A surface that mixes charged, polar and greasy side chains poses an awkward chemical problem: a binder has to cover the hydrocarbon without stranding polar groups away from water. This site on a NisI/SpaI family lantibiotic immunity lipoprotein from Bacillota is such a surface, spread across helix, strand and loop. Every structure and verdict here comes from prediction, and no affinity has been measured.

The target sequence is: MAFGTLKVLFDLKENADRNKSLNQTLPIVELNTANQDTIQIDKKIYTLTDETVEYSSLKQEIAQISKRIEEADGTIFSYGYIYSIKETSTEEKIAVNINNKYYVAVNTIE

The binder is a nanobody, which starts as: EVQLVESGGGLVQAGGSLRLSCVASGIISDDYLMAWYRQPPGNERDWVATIWEDWIHYADSVKGRFTVSRDNAKNTLYLQMNSLEPEDTATYYCWDALHNIWGQGTLVTVSS

Co-folded model of the target and the binder:
Amino acid sequence: MAFGTLKVLFDLKENADRNKSLNQTLPIVELNTANQDTIQIDKKIYTLTDETVEYSSLKQEIAQISKRIEEADGTIFSYGYIYSIKETSTEEKIAVNINNKYYVAVNTIE
Amino acid sequence: EVQLVESGGGLVQAGGSLRLSCVASGIISDDYLMAWYRQPPGNERDWVATIWEDWIHYADSVKGRFTVSRDNAKNTLYLQMNSLEPEDTATYYCWDALHNIWGQGTLVTVSS
């Protein structure tokens, strides 16, 4: 077995173990699609936008969406983690992984 | 490299209290998601509590009895455990989710 192959296998296991812990640790939140696409985390409500950020802009996983996969009108939606964004306060913005793209959701506090 | 060291474990009677500490050798801050886990003898590690900024949540089995807090000036995470039950007997670990770093653990034994 080549050295690079062993490192890839080790990294895959380490990532899987970390994700298992994240799934136990992170709060589960709902994506509300009834009126506007919104997410409530604690006392804050975030509205999804069409703006995206790159994975390299993400900082910390902070929540997970209760639905993992959803089909609507023949389209499959796959939901990942919700992230804080580097150099940006969660008082302003978060990022939501939908279909392996990271969409910005903005805080809409009244 | 960050290291995490738990302390404060020991033997306590049911109904008693203990306060655990998790000291980080590097800087930890509010934007680091930290958690407490416990591993009962012969079982897997189970999630106990999470803290990230001012967000704190607990496993149902400890809610109302355990309290997490953080002192950023001391790079220390605390777990206050009240109304302890024999089922709380476990090795307690803290976890830095961002770096995927675990402490070595501190043993809590609750006698009936």
């Amino acid at each position: 077995m080549a050295f690079g192959t062993l490192k890839v296998l080790f990294d895959l296991k380490e990532n899987a173990d970390r994700n298992k812990s994240l799934n136990q640790t992170l709060p589960i939140v709902e994506l509300n699609t009834a009126n506007q696409d919104t997410i409530q985390i604690d006392k804050k409500i975030y509205t999804l936008t069409d703006e995206t950020v790159e994975y390299s802009s993400l900082k910390q996983e902070i929540a997970q969406i209760s639905k993992r996969i959803e089909e609507a009108d023949g389209t499959i939606f796959s939901y990942g983690y919700i992230y804080s964004i580097k150099e940006t306060s969660t008082e302003e913005k978060i990022a939501v992984n939908i279909n392996n793209k990271y969409y910005v959701a903005v805080n809409t506090i009244e | 490299e960050v290291q995490l060291v738990e302390s404060g474990g020991g033997l306590v009677q049911a109904g008693g209290s203990l306060r655990l500490s998790c000291v980080a050798s590097g800087i930890i801050s509010d934007d680091y998601l930290m958690a407490w886990y416990r591993q009962p003898p012969g079982n897997e590690r189970d999630w106990v509590a999470t803290i990230w900024e001012d967000w704190i949540h607990y496993a149902d089995s400890v809610k109302g009895r355990f309290t997490v807090s953080r002192d950023n000036a001391k790079n220390t995470l605390y777990l206050q455990m009240n109304s302890l039950e024999p089922e709380d007997t476990a090795t307690y670990y803290c976890w830095d989710a961002l770096h995927n770093i675990w402490g070595q653990g501190t043993l809590v034994t609750v006698s009936s």

Residues are numbered sequentially along each chain, not by an antibody scheme. Each candidate mutates the working design, the best binder so far, and is compared with it.

What happens with D31M in CDR1 and L98Y in CDR3? The pair is predicted to be tolerated, with no gain, and is not kept. Methionine gives up a salt bridge to target K59, while tyrosine rests against target K59 and Q60, which leucine only grazed. The effects may cancel, or both may be small.

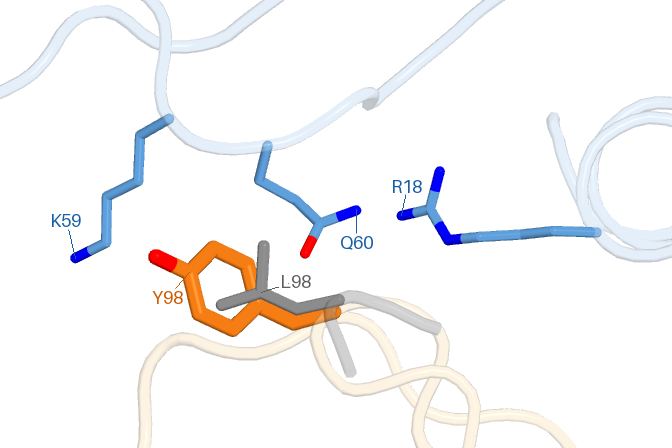
L98Y beside target R18, K59 and Q60, with the old side chain gray, the new one orange and target residues blue. Here and below, any dashes link polar atoms that lie close in one sampled model; the text counts only contacts that most of the models share.

Does N100D in CDR3 make a difference? The calculation is indifferent, so asparagine stays. Both side chains lie against target R18, and the added negative charge forms no salt bridge with it in the model.

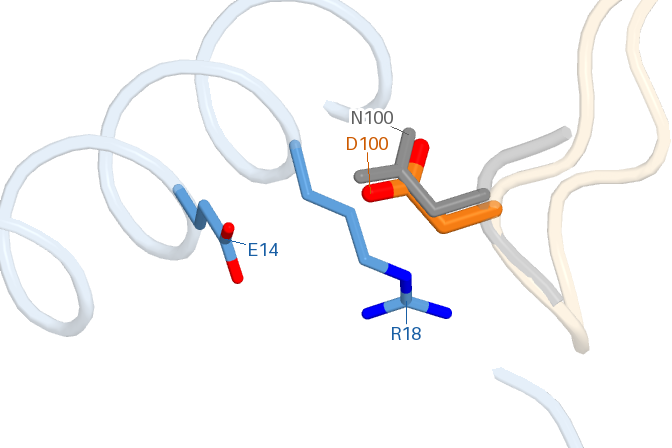
N100D with target E14 and R18.

How about L33K in CDR1? It is expected to hurt badly. Leucine sits against target Q60, whereas the lysine variant cannot be placed reliably on the target. Burying a charge is a plausible cause.

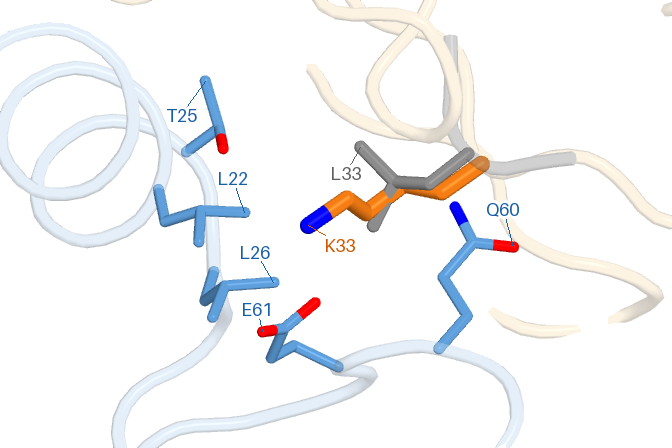
L33K with target L22, T25, L26, Q60 and E61.

What do I56T in CDR2 and A97S in CDR3 do together? They are predicted to be advantageous, and both enter the working design. Position 56 has no lasting target contact before or after. Serine 97 keeps the backbone hydrogen bond to target R18 and adds a hydrogen bond to target Q60, whose amide suits a hydroxyl partner. Binder L33 also gains contact with target L26. The new bond is an appealing explanation, but neither mutation is tested alone.

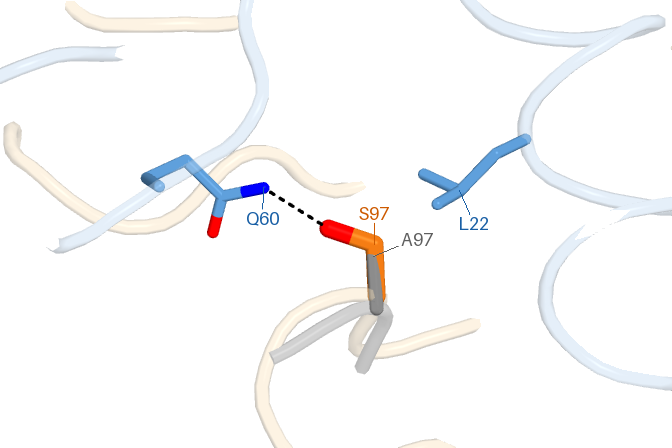
A97S with target L22 and Q60.

How does an aromatic ring fare, in L33Y? The calculation strongly disfavors it. Leucine touches target L26 and Q60 and bonds to Q60 through its backbone, but tyrosine yields no trustworthy model of the complex. Since tyrosine is neutral, size or shape probably matters here too.

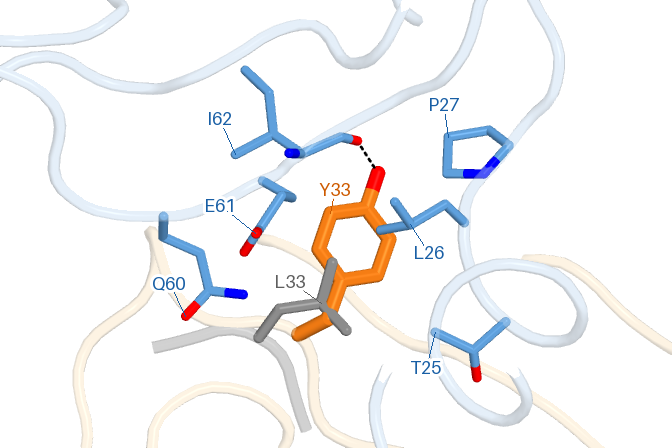
L33Y with target residues including L26, Q60 and I62.

What if W52F shrinks a ring in CDR2? This is predicted to stabilize the complex and is carried forward. Phenylalanine keeps tryptophan's contacts with target I62 and T90 and adds Q60, suggesting that the smaller ring fits more snugly. Elsewhere, binder W47 and T50 gain hydrogen bonds to target T25 as Y37 loses one, and binder W95 reaches target R18.

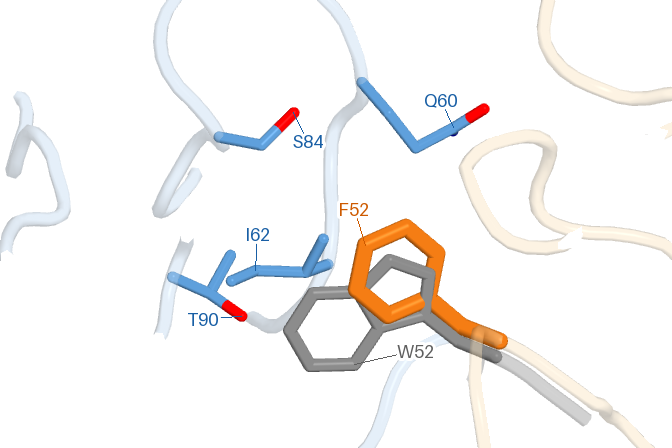
W52F with target Q60, I62, S84 and T90.

And F52Y combined with S97L? The pair is predicted to be very damaging. Tyrosine trades contact with target T90 for a hydrogen bond to target S84. Leucine leans on target L22 but loses serine's bonds to R18 and Q60, and the recent rearrangement around target T25 reverses. Either mutation could be responsible.

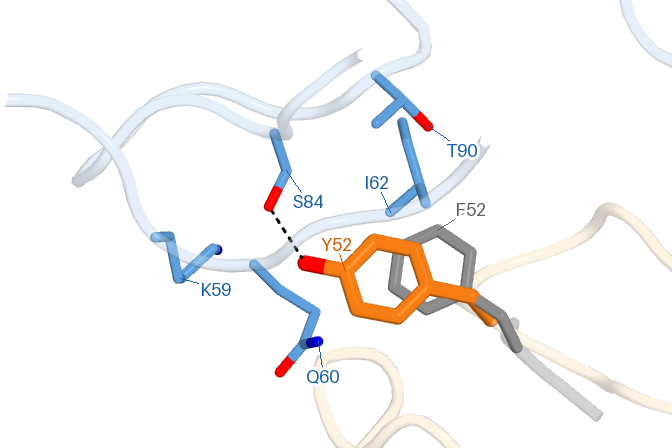
F52Y, from the double mutant, with target K59, Q60, I62, S84 and T90.

What does F52Y do alone? It is disfavored, though less severely, which suggests that S97L adds to the damage in the pair. The ring again bonds to target S84 and leaves T90, while binder L33 and W55 lose touch with target L26 and D42, respectively. The hydrogen bond apparently cannot repay the lost packing and the cost of stripping water from a hydroxyl.

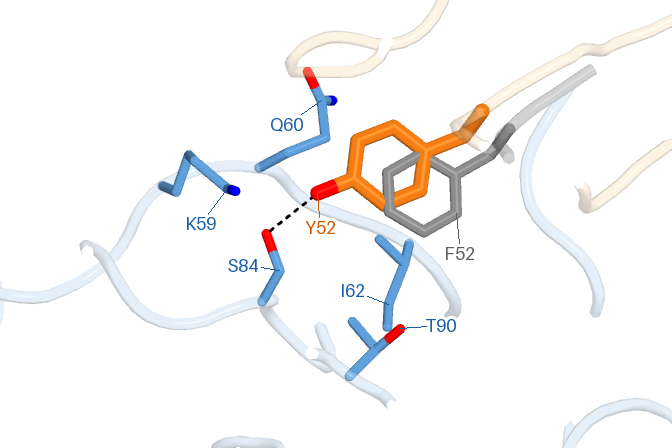
F52Y with target K59, Q60, I62, S84 and T90.

Where do the CDR1 mutations D31R and A35G lead? They are predicted to destabilize the complex greatly. Arginine turns the salt bridge with target K59 into a meeting of positive charges. Glycine removes a faint contact with target T25 and may loosen the backbone. Binder F52 and W55 also lose some packing, and the blame cannot be divided between the mutations.

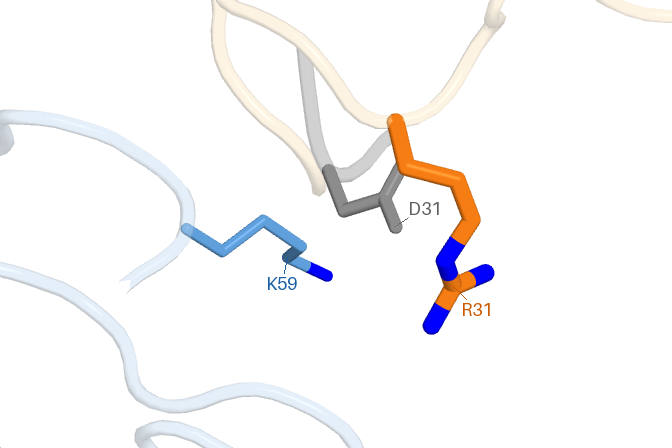
D31R with target K59.

Does extra bulk matter in L98W? It is predicted to be tolerated, without benefit, so leucine remains. In the working design leucine already lies against target K59 and Q60, and tryptophan covers the same residues.

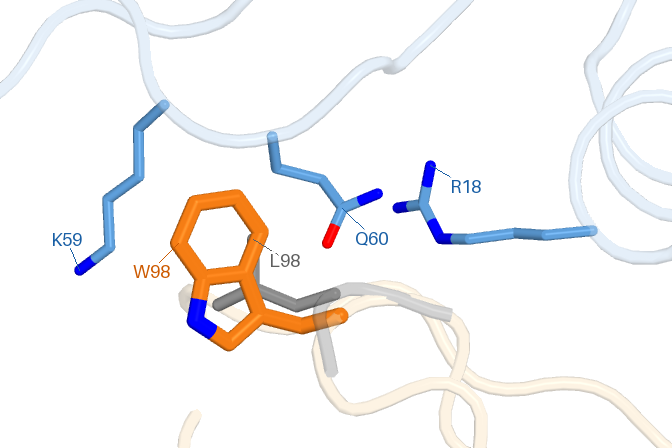
L98W with target R18, K59 and Q60.

What about a small amide, L33N? A large penalty is predicted. Asparagine bonds to the backbone of target E61, but gives up leucine's packing against target L26 and Q60 and the backbone bond to Q60. The two side chains are roughly similar in shape, so leucine's nonpolar character seems to count.

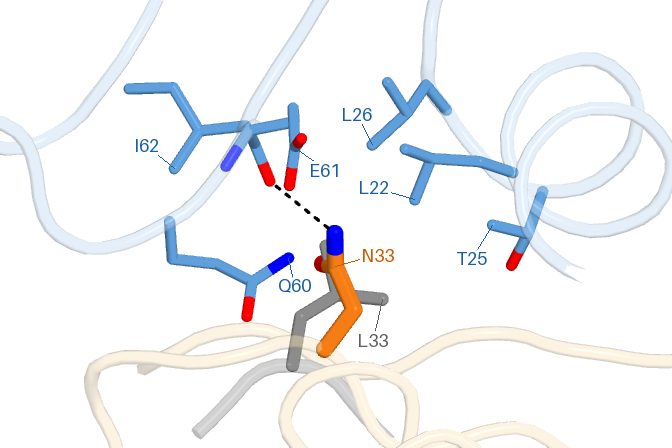
L33N with target residues including L26, Q60 and E61.

How does the corresponding acid, L33D, compare? It too is strongly disfavored against the working design. No dependable arrangement emerges in place of leucine's contacts with target L26 and Q60. A carboxylate would probably be costly to shield from water here.

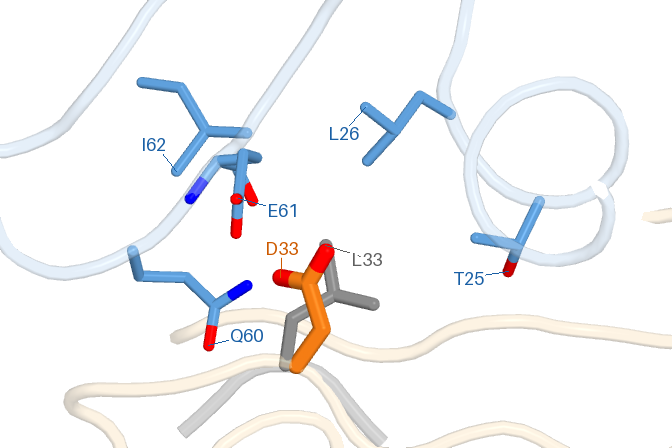
L33D laid onto the earlier design's pose, with target T25, L26, Q60, E61 and I62.

What comes of adding a positive charge with L98R? This is expected to hurt. Leucine's packing against target K59 and Q60 gives way to glancing contact with target R18 and K59. Both are positive, so repulsion may explain why arginine fares worse than the bulky but neutral tryptophan.

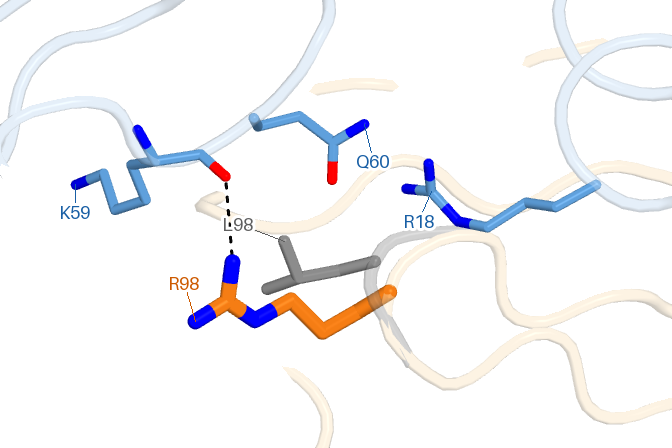
L98R with target R18, K59 and Q60.

How does Y32N in CDR1 turn out? The calculation favors it, and it joins the working design. Tyrosine only brushes target K59 and Q60, and asparagine only Q60, so the local contacts do not explain the gain. The effect may be indirect, since binder E53 now meets target T90 and the hydrogen bonds around target T25 shift again.

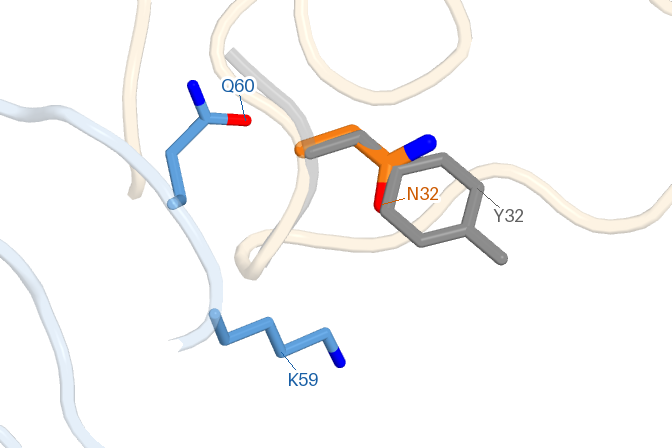
Y32N with target K59 and Q60.

What does the long side chain of L33R bring? It is predicted to be highly damaging. Leucine now nestles among target L26, Q60 and I62, and with arginine the binder finds no convincing position. Both length and charge seem ill suited to this partly greasy niche.

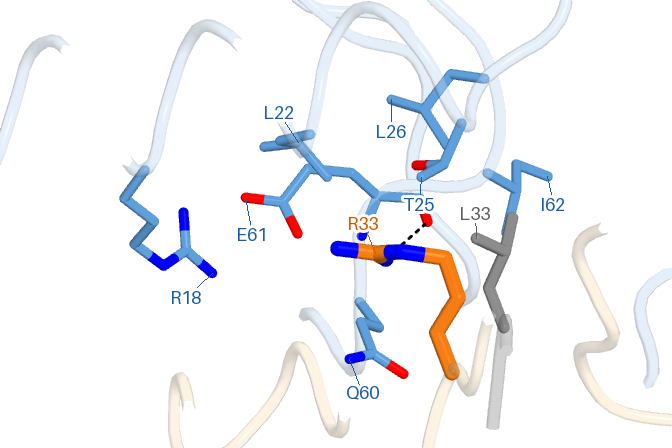
L33R with target residues including L26, Q60 and I62.

What about D54E in CDR2 alongside S97I? Together they are expected to hurt considerably. Glutamate 54 and binder E53 gain salt bridges to target K44, but position 54 stays near the negative target D42 and now approaches target E91 too. Isoleucine keeps the backbone bond to target R18 and touches L22, yet loses the bond to Q60. That loss echoes S97L, although neither mutation at 97 is tested alone.

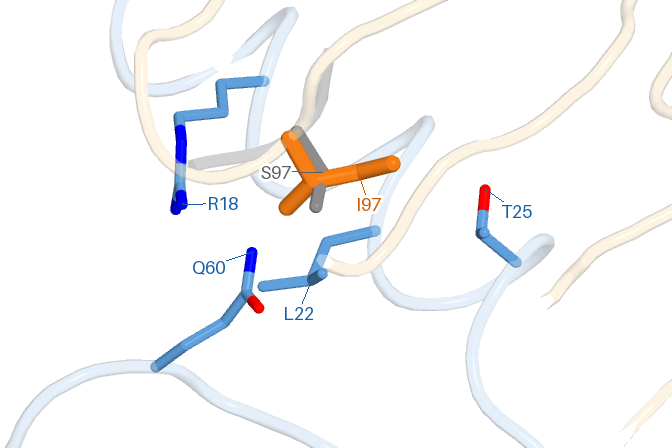
S97I with target R18, L22, T25 and Q60.

The best design overall carries Y32N, W52F, I56T and A97S. The calculation strongly favors it over the start, and its interface is confidently modelled.

Its sequence is: EVQLVESGGGLVQAGGSLRLSCVASGIISDDNLMAWYRQPPGNERDWVATIFEDWTHYADSVKGRFTVSRDNAKNTLYLQMNSLEPEDTATYYCWDSLHNIWGQGTLVTVSS

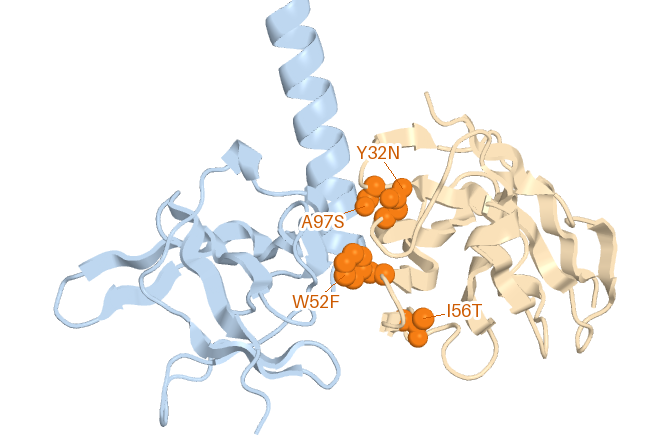
The final complex, with the target pale blue, the binder pale orange and side chains that differ from the start as orange spheres.

Above all, the predictions favor leucine at binder position 33, against target L26, Q60 and I62. The charged, polar and aromatic replacements tried all fare far worse. At 52 they prefer phenylalanine to tryptophan or tyrosine. At 97 they appear to favor a small hydrogen-bonding partner for target Q60 over a branched hydrophobe, though that evidence comes from paired mutations. Position 98 accepts leucine or an aromatic ring, and 32 does better with asparagine than tyrosine, for unclear reasons.

The modelled interface also rests on positions never varied here: binder Y37, W47, T50 and W95 along the target helix around T25, and binder W55 against target I41 and I62. The calculations argue against positive charge near target K59, at binder position 98 and possibly 31, and against buying a new hydrogen bond or salt bridge at the expense of existing packing.